Biochemist: The target is a DUF3842 family protein from Eubacteriales: MRILLIDGQGGRMGKELCARILSRFPGVDLVCVGTNSMATAVMLKGGATAAATGENAICVCAKEADLIVGPIGIVIADSMLGEITPAMALAVAQSRAKKILLPTNRCNHLVAGIRDQTISVLLDDALEKMERLINDAGTCS

The starting binder is a nanobody: QVQLVESGGGLVQAGGSLRLSCAASGFTISGEYAYWYRQAPGKEREWVAAIFEDDDDIEYADSVKGRFTISRDNAKNTVYLQMNSLKPEDTAVYYCYVDNGRDYWGQGTQVTVSA

This is the structural model for those sequences.
Amino acid sequence: MRILLIDGQGGRMGKELCARILSRFPGVDLVCVGTNSMATAVMLKGGATAAATGENAICVCAKEADLIVGPIGIVIADSMLGEITPAMALAVAQSRAKKILLPTNRCNHLVAGIRDQTISVLLDDALEKMERLINDAGTCS
Amino acid sequence: QVQLVESGGGLVQAGGSLRLSCAASGFTISGEYAYWYRQAPGKEREWVAAIFEDDDDIEYADSVKGRFTISRDNAKNTVYLQMNSLKPEDTAVYYCYVDNGRDYWGQGTQVTVSA
Repeated sequence: MRILLIDGQGGRMGKELCARILSRFPGVDLVCVGTNSMATAVMLKGGATAAATGENAICVCAKEADLIVGPIGIVIADSMLGEITPAMALAVAQSRAKKILLPTNRCNHLVAGIRDQTISVLLDDALEKMERLINDAGTCS
Repeated sequence: QVQLVESGGGLVQAGGSLRLSCAASGFTISGEYAYWYRQAPGKEREWVAAIFEDDDDIEYADSVKGRFTISRDNAKNTVYLQMNSLKPEDTAVYYCYVDNGRDYWGQGTQVTVSA
């Protein structure tokens, strides 16, 4: 199971996800890619050991991932004040990986059916969903 | 209500200094990730400086390293950007950004550096 974690702008959500993923799933194959170098540096502070920055890294890593995690803006072209290029959004959307997308206000969009929640609640839910996908992938049924 | 208000921008000659302030209300800035960004006419918004959980955990863009200093005054709930040795290339609207799990941006303050 290869997990691709993408974040942009300040990278705080990515750092907190990275730390929780590595704590919850020790030994998991985690690659962290920032849309900018600051986001990458912040995710490294979360414990990332495989990290890269930029459009080509996202496009390449998205093809190899089994699971992609990040803010919902990573599938919306020109989101995050333009940090998400059309090529990035397309590569993520067309990837065979399953997507866990966190509806933060970073994308400046409203998501119907979702109530305002703290980042901690969103992170907990993301980890629960990851656990389900990881456990399902290990099942031989 | 969360609000960020920048101040301290203005017109300055090359080689001069300015200090920008970002006053936060509706939350406590201590322990939060705070950033300065800038956007020059016709260019994309770019990161300038960041201060993280610890007040000594700081990063700068290469273009401003050694000239700009980010700091935080937790008693005043304010983030600062001290800009020294200003160049015409530093002309931009400067934005305060805070990541406390949600994205908060200030309105921006104009900095103009004349040759």

How does it sit?

Structural biologist: All structures and outcomes here are computed, not measured. Numbering runs sequentially along each chain, without an antibody scheme. The binder's Tyr35, Trp47, Ala50, Phe52 and Glu59 gather around the target's Met38. Nearby, its acidic Glu32, Glu53 and Asp57 pair with the target's Arg12, Lys15 and Lys45, respectively, and Asp99 and Asp103 with the target's Arg106. This design is our template until a mutant improves on it.

Biochemist: With glycine in place of Arg102, in CDR3, does the binder gain or lose affinity?

Structural biologist: Neither; predicted affinity is about unchanged, so the template stays. Arginine lies against the target's Asn105 and forms a salt bridge with its Asp116, while glycine makes no lasting contact. Those interactions apparently contribute little.

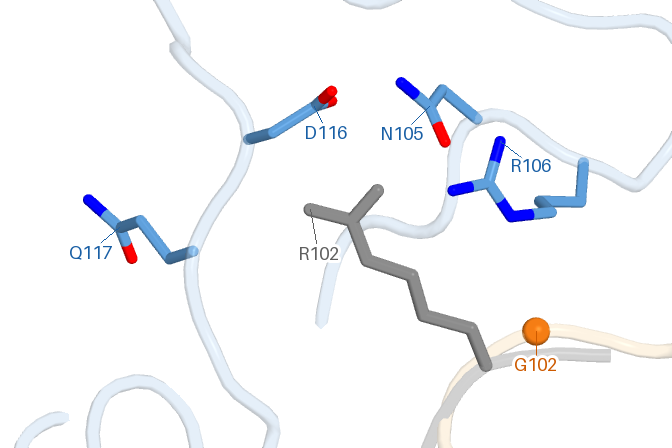
Glycine in place of Arg102 near the target's Asn105 and Asp116, with the old side chain gray, the new residue orange and target residues blue. In every panel, a dashed line is a polar contact in that particular model; some don't hold up in repeat predictions, and the text doesn't count them.

Biochemist: Does leucine in place of Glu59, in CDR2, give the target a stronger partner?

Structural biologist: Yes, a far stronger one in the prediction, and it becomes the template. Both residues rest on the target's Met38, but leucine probably suits that greasy side chain better than a charged carboxylate does. Elsewhere, the binder's Trp47 gains a hydrogen bond to the target's Ser37, and Asp99 loses one to the target's Arg12 backbone.

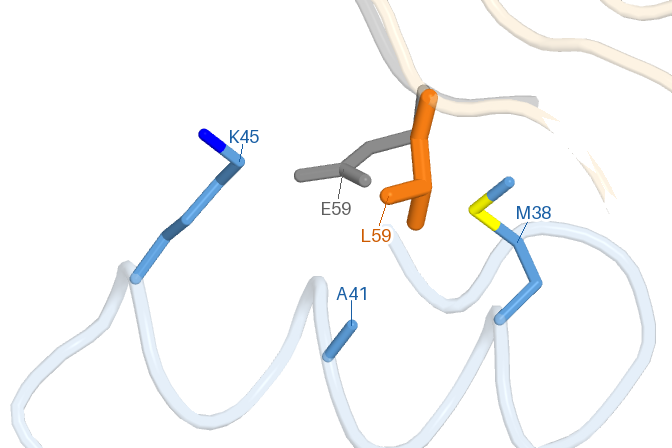
Leucine in place of Glu59, with the target's Met38, Ala41 and Lys45.

Biochemist: How does glutamine in place of Tyr35, in CDR1, compare with the template?

Structural biologist: It falls far short in predicted affinity, with no reliable pose. Tyrosine hydrogen-bonds to the backbone of the target's Gly10 and packs against Gly10 and Met38. Glutamine can also hydrogen-bond, but presumably lacks the reach and flat surface to do both jobs.

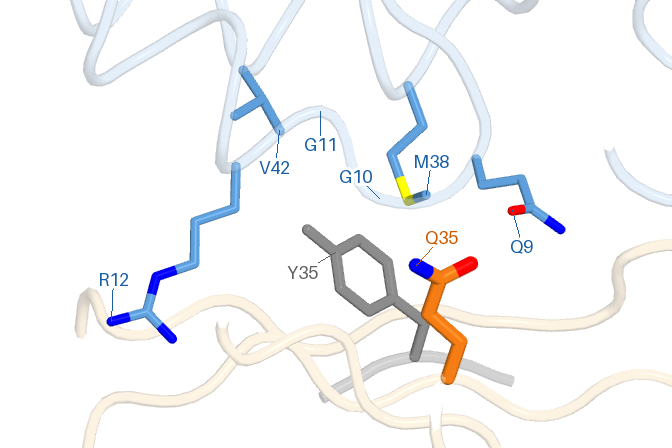
Glutamine in place of Tyr35, with the target's Gly10 and Met38.

Biochemist: Would phenylalanine in place of Leu59 hurt the binder's grip?

Structural biologist: Yes, it is predicted to weaken binding greatly. The ring keeps the target's Met38 and also reaches its Ala41 and Lys45, but the binder's Phe52 loses contact with that lysine. The ring may crowd its neighbor; touching more of the target need not mean fitting better.

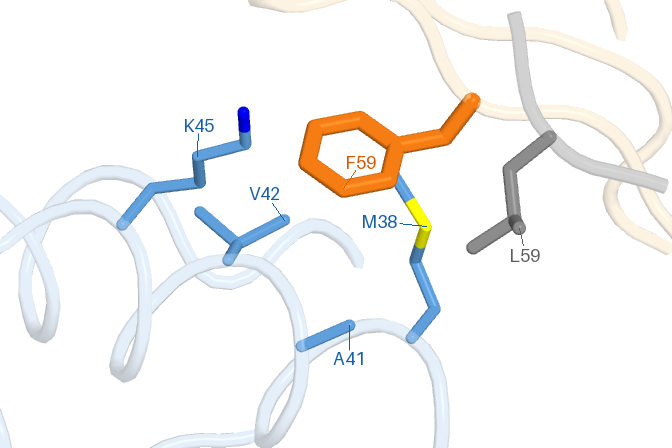
Phenylalanine in place of Leu59, with the target's Met38, Ala41 and Lys45.

Biochemist: With threonine in place of Asp99, in CDR3, the mutant binds about as well as the template. True or false?

Structural biologist: False; it is predicted to bind far worse and has no dependable pose. Asp99 packs against the target's Arg12 and hydrogen-bonds to it through its own backbone. Threonine keeps a backbone, so the loss may reflect the missing negative charge beside an arginine, or a change in loop shape.

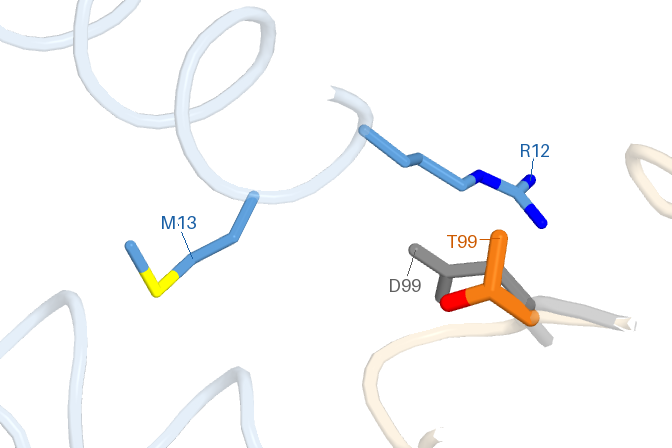
Threonine in place of Asp99, laid onto the template's pose, with the target's Arg12 and Met13.

Biochemist: Does methionine in place of Phe52, in CDR2, gain or lose affinity?

Structural biologist: It gains predicted affinity, and this mutant is the new template. Phenylalanine contacts the target's Met38, Val42 and Lys45; methionine keeps the latter two and trades Met38 for Lys15. The binder's Leu59 now also reaches the target's Ala41, Val42 and Lys45, suggesting that a flexible chain at 52 lets its neighbor settle against the helix.

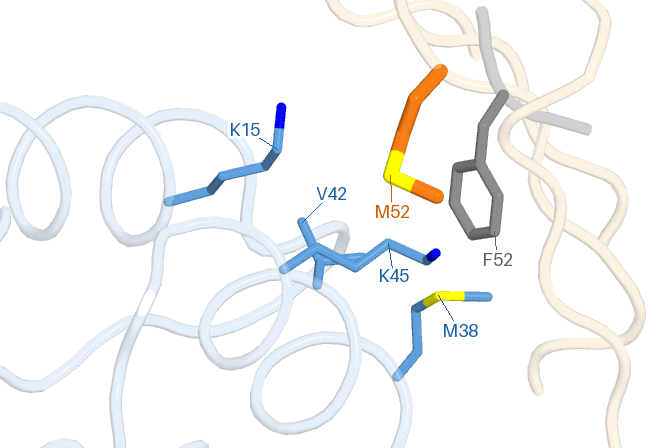
Methionine in place of Phe52, with the target's Lys15, Met38, Val42 and Lys45.

Biochemist: Does tyrosine in place of Asp99 make a stronger partner?

Structural biologist: No, a much weaker one by prediction, and its placement is uncertain. A large neutral ring replaces the small acid that sits against the target's Arg12. Either bulk or lost charge could be responsible, and without a trustworthy pose the contacts cannot decide.

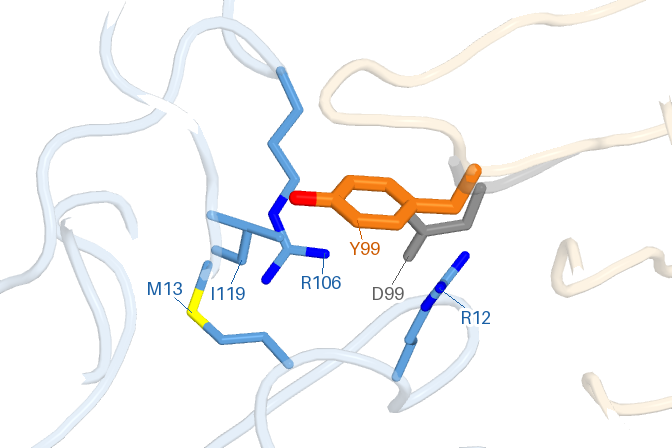
Tyrosine in place of Asp99, laid onto the template's pose, with the target's Arg12 and Arg106.

Biochemist: How does a mutant with tryptophan in place of Tyr33, in CDR1, and asparagine in place of Asp99 compare?

Structural biologist: Its computed affinity falls far below the template's, and no convincing pose emerges. Tyr33 lies against the target's Arg12 and Lys15 and hydrogen-bonds to the lysine. Tryptophan lacks its hydroxyl, while asparagine keeps Asp99's shape without the charge. Both swaps alter the surroundings of the target's Arg12, so neither can be blamed alone.

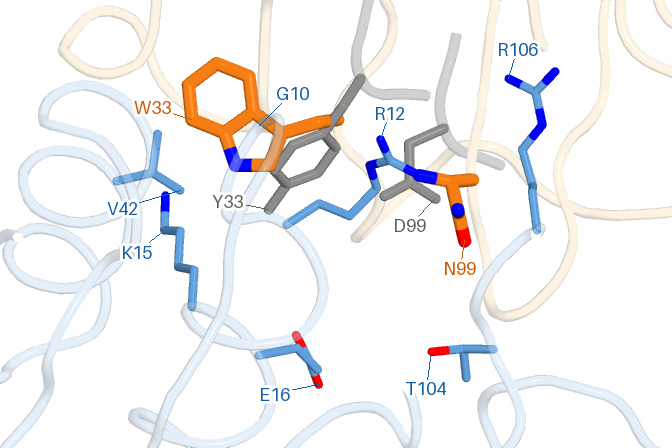
Tryptophan in place of Tyr33 and asparagine in place of Asp99, with the target's Arg12, Lys15 and Arg106.

Biochemist: Would valine in place of Ile29 and aspartate in place of Glu32, both in CDR1, hurt the grip?

Structural biologist: No, they are expected to improve it, and both carry forward into the template. Position 29 has no persistent target contact either way, and the shorter acid at 32 keeps the salt bridge to the target's Arg12. The binder's Trp47 exchanges its hydrogen bond to the target's Ser37 for one to Glu83, and gains packing against Gln9 and Asn36. The binder may sit slightly differently, but I cannot credit either swap separately.

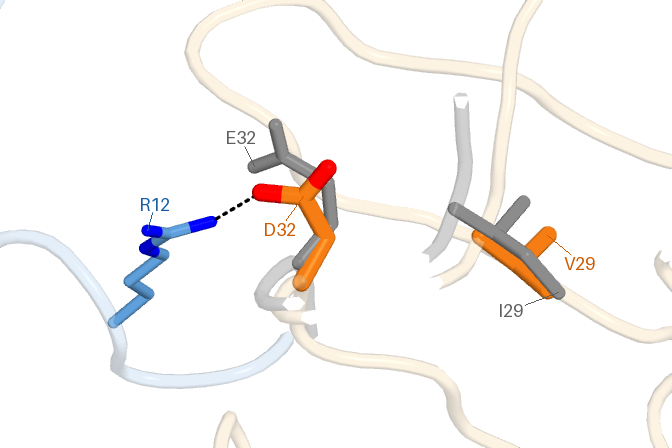
Valine in place of Ile29 and aspartate in place of Glu32, with the target's Arg12.

Biochemist: Proline in place of Ala50 with valine in place of Met52, both in CDR2, leaves binding about equal. True or false?

Structural biologist: False; predicted binding is far worse, with no credible pose. In the template, Ala50 touches the target's Met38, and Met52 covers its Val42 and Lys45. Proline removes a backbone hydrogen-bond donor and may distort the strand, while valine has less reach than methionine. Either could matter.

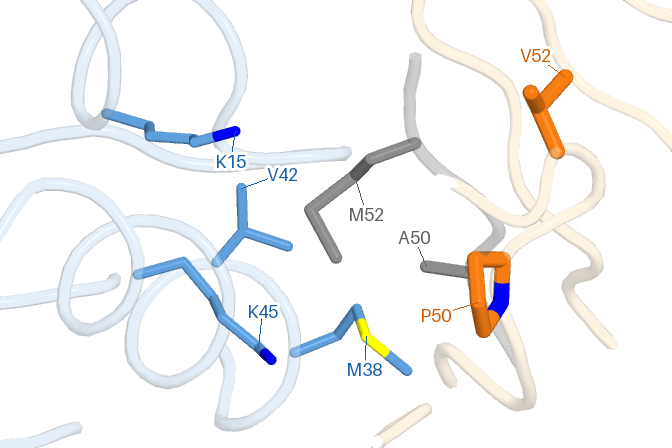
Proline in place of Ala50 and valine in place of Met52, laid onto the template's pose, with the target's Met38, Val42 and Lys45.

Biochemist: With alanine in place of Asp99 and tryptophan in place of Asp103, also in CDR3, is affinity gained or lost?

Structural biologist: It is lost, the prediction says. In the current template both aspartates form salt bridges with the target's Arg106, and both bridges disappear. Alanine keeps the backbone hydrogen bond and packing with the target's Arg12, and tryptophan lies against its Thr104, Arg106 and Ile119. The added packing seems not to repay the lost charge pairing, though the two swaps cannot be separated.

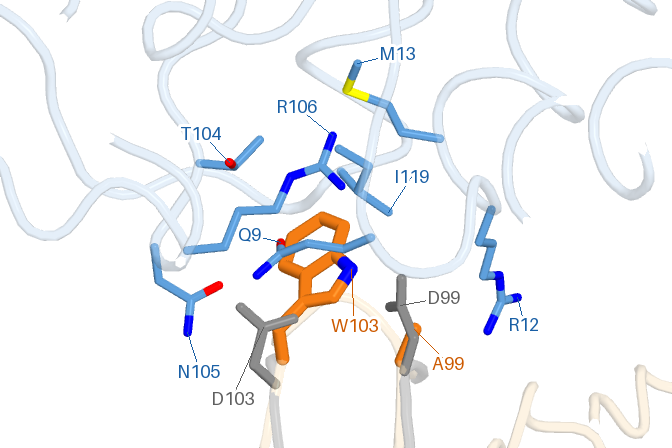
Alanine in place of Asp99 and tryptophan in place of Asp103, with the target's Arg12, Thr104, Arg106 and Ile119.

Biochemist: Do glutamate in place of Tyr33 and serine in place of Asp99 give the target a stronger partner?

Structural biologist: No, a far weaker one is predicted, without a settled pose. Glutamate could in principle pair with the target's Arg12 or Lys15, but it gives up the ring that rests on them. Serine cannot replace Asp99's salt bridge to the target's Arg106. Moving the acid this way apparently does not preserve the interface.

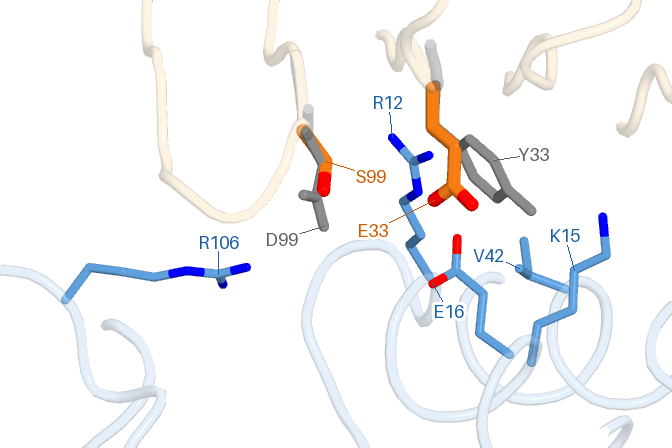
Glutamate in place of Tyr33 and serine in place of Asp99, laid onto the template's pose, with the target's Arg12, Lys15 and Arg106.

Biochemist: How does methionine in place of Ala50 compare with the template?

Structural biologist: It falls well short, a large predicted loss. Methionine keeps the target's Met38 and adds Val42, but the binder's framework suffers: Arg45 loses the target's Leu81 and Glu83, and Trp47 loses its Gln9. A longer side chain here probably nudges the binder out of position.

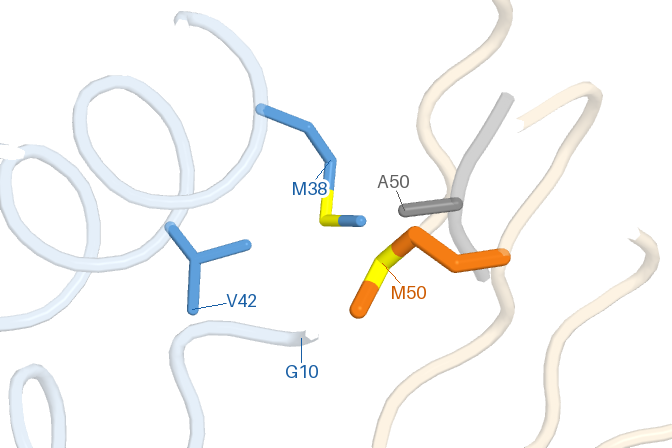
Methionine in place of Ala50, with the target's Gly10, Met38 and Val42.

Biochemist: Would phenylalanine in place of Asp57, in CDR2, hurt the grip?

Structural biologist: Yes, modelled binding weakens sharply. The ring rests against the target's Lys45 but cannot form aspartate's salt bridge with it. Framework contacts shift too, with the binder's Arg45 and Trp47 both letting go of the target's Glu83. That lysine seems to prefer an acidic partner.

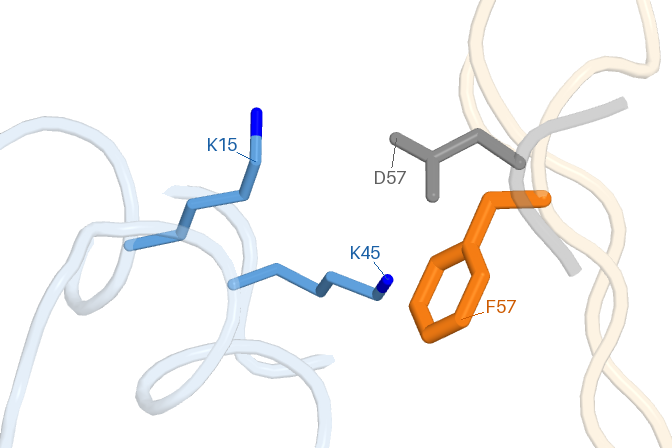
Phenylalanine in place of Asp57, with the target's Lys15 and Lys45.

Biochemist: Tryptophan in place of Tyr33 with threonine in place of Asp57 binds about like the template. True or false?

Structural biologist: False; it is expected to bind far worse. Tryptophan still covers the target's Arg12 and Lys15 and adds Val42, but loses the hydrogen bond to Lys15. Threonine only grazes the target's Lys45, so that salt bridge goes, as do those from the binder's Asp32 and Glu53. These lost charge pairs plausibly explain the drop, whichever swap drives it.

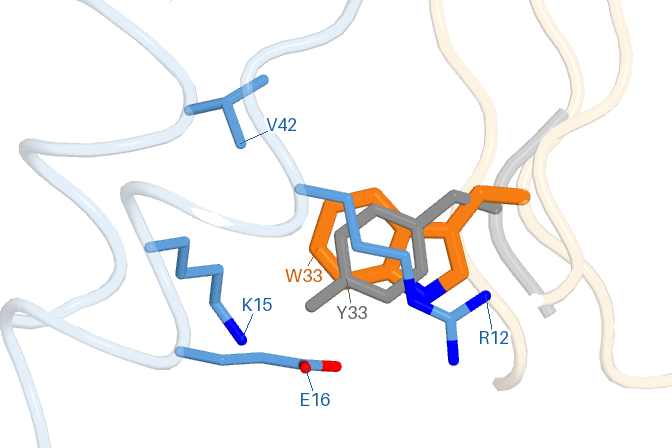
Tryptophan in place of Tyr33, with the target's Arg12, Lys15 and Val42.

Biochemist: Does tyrosine in place of Leu59 gain or lose affinity?

Structural biologist: It loses a great deal of predicted affinity. Tyrosine keeps the target's Met38 and Lys45 but gives up Ala41 and Val42, and the binder's Arg45 loses its bridge to the target's Glu83. As with phenylalanine, a ring appears to fit this patch less well than leucine.

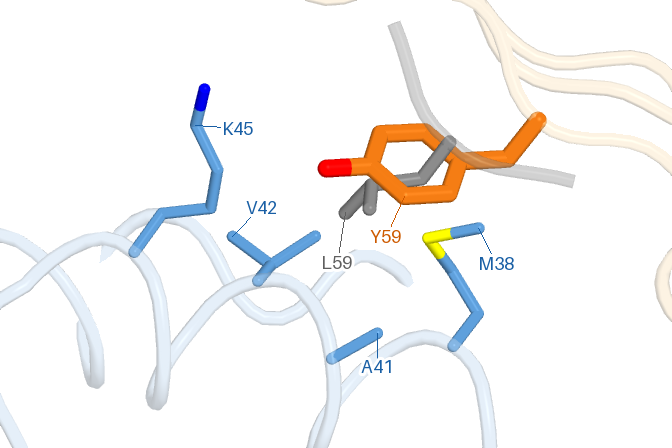
Tyrosine in place of Leu59, with the target's Met38, Ala41, Val42 and Lys45.

Biochemist: Which design comes out best overall?

Structural biologist: The template carrying Val29, Asp32, Met52 and Leu59. It has a confidently modelled interface and is predicted to bind far better than the start. Its sequence is: QVQLVESGGGLVQAGGSLRLSCAASGFTVSGDYAYWYRQAPGKEREWVAAIMEDDDDILYADSVKGRFTISRDNAKNTVYLQMNSLKPEDTAVYYCYVDNGRDYWGQGTQVTVSA

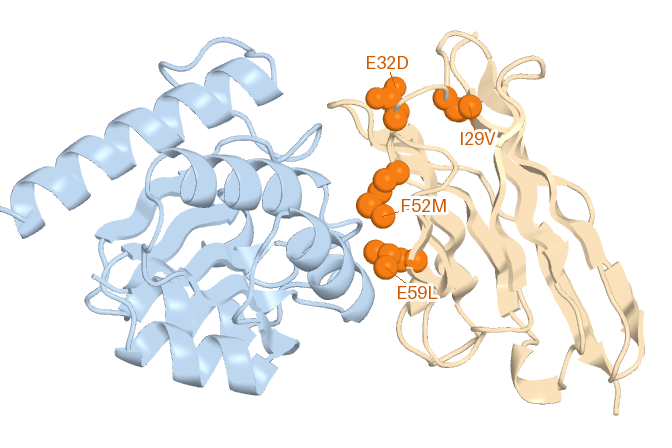
The final complex, with the target pale blue, the binder pale orange and side chains that differ from the start as orange spheres.

Biochemist: What does this target want from a binder?

Structural biologist: The predictions favor well-fitted nonpolar side chains against the target's helix from Met38 to Lys45: leucine at binder position 59, flexible methionine at 52 and small alanine at 50. They favor tyrosine at 35 against the target's Gly10 backbone, and probably at 33 against its Arg12 and Lys15, although 33 changes only in paired swaps.

Around that core, they favor acids facing the target's basic residues: the binder's Asp32 for Arg12, Glu53 for Lys15, Asp57 for Lys45, and Asp99 and Asp103 for Arg106. Among these, single swaps support only 57 and 99 directly. The binder's Arg45, Trp47 and Trp105 add framework contacts around the target's Gln9, Leu81 and Glu83, while Arg102 appears dispensable.

The predictions argue against rings or glutamate at 59, extra bulk at 50, glutamine at 35, and trading the acids at 57 or 99 for neutral side chains, even ones that offer more surface for packing.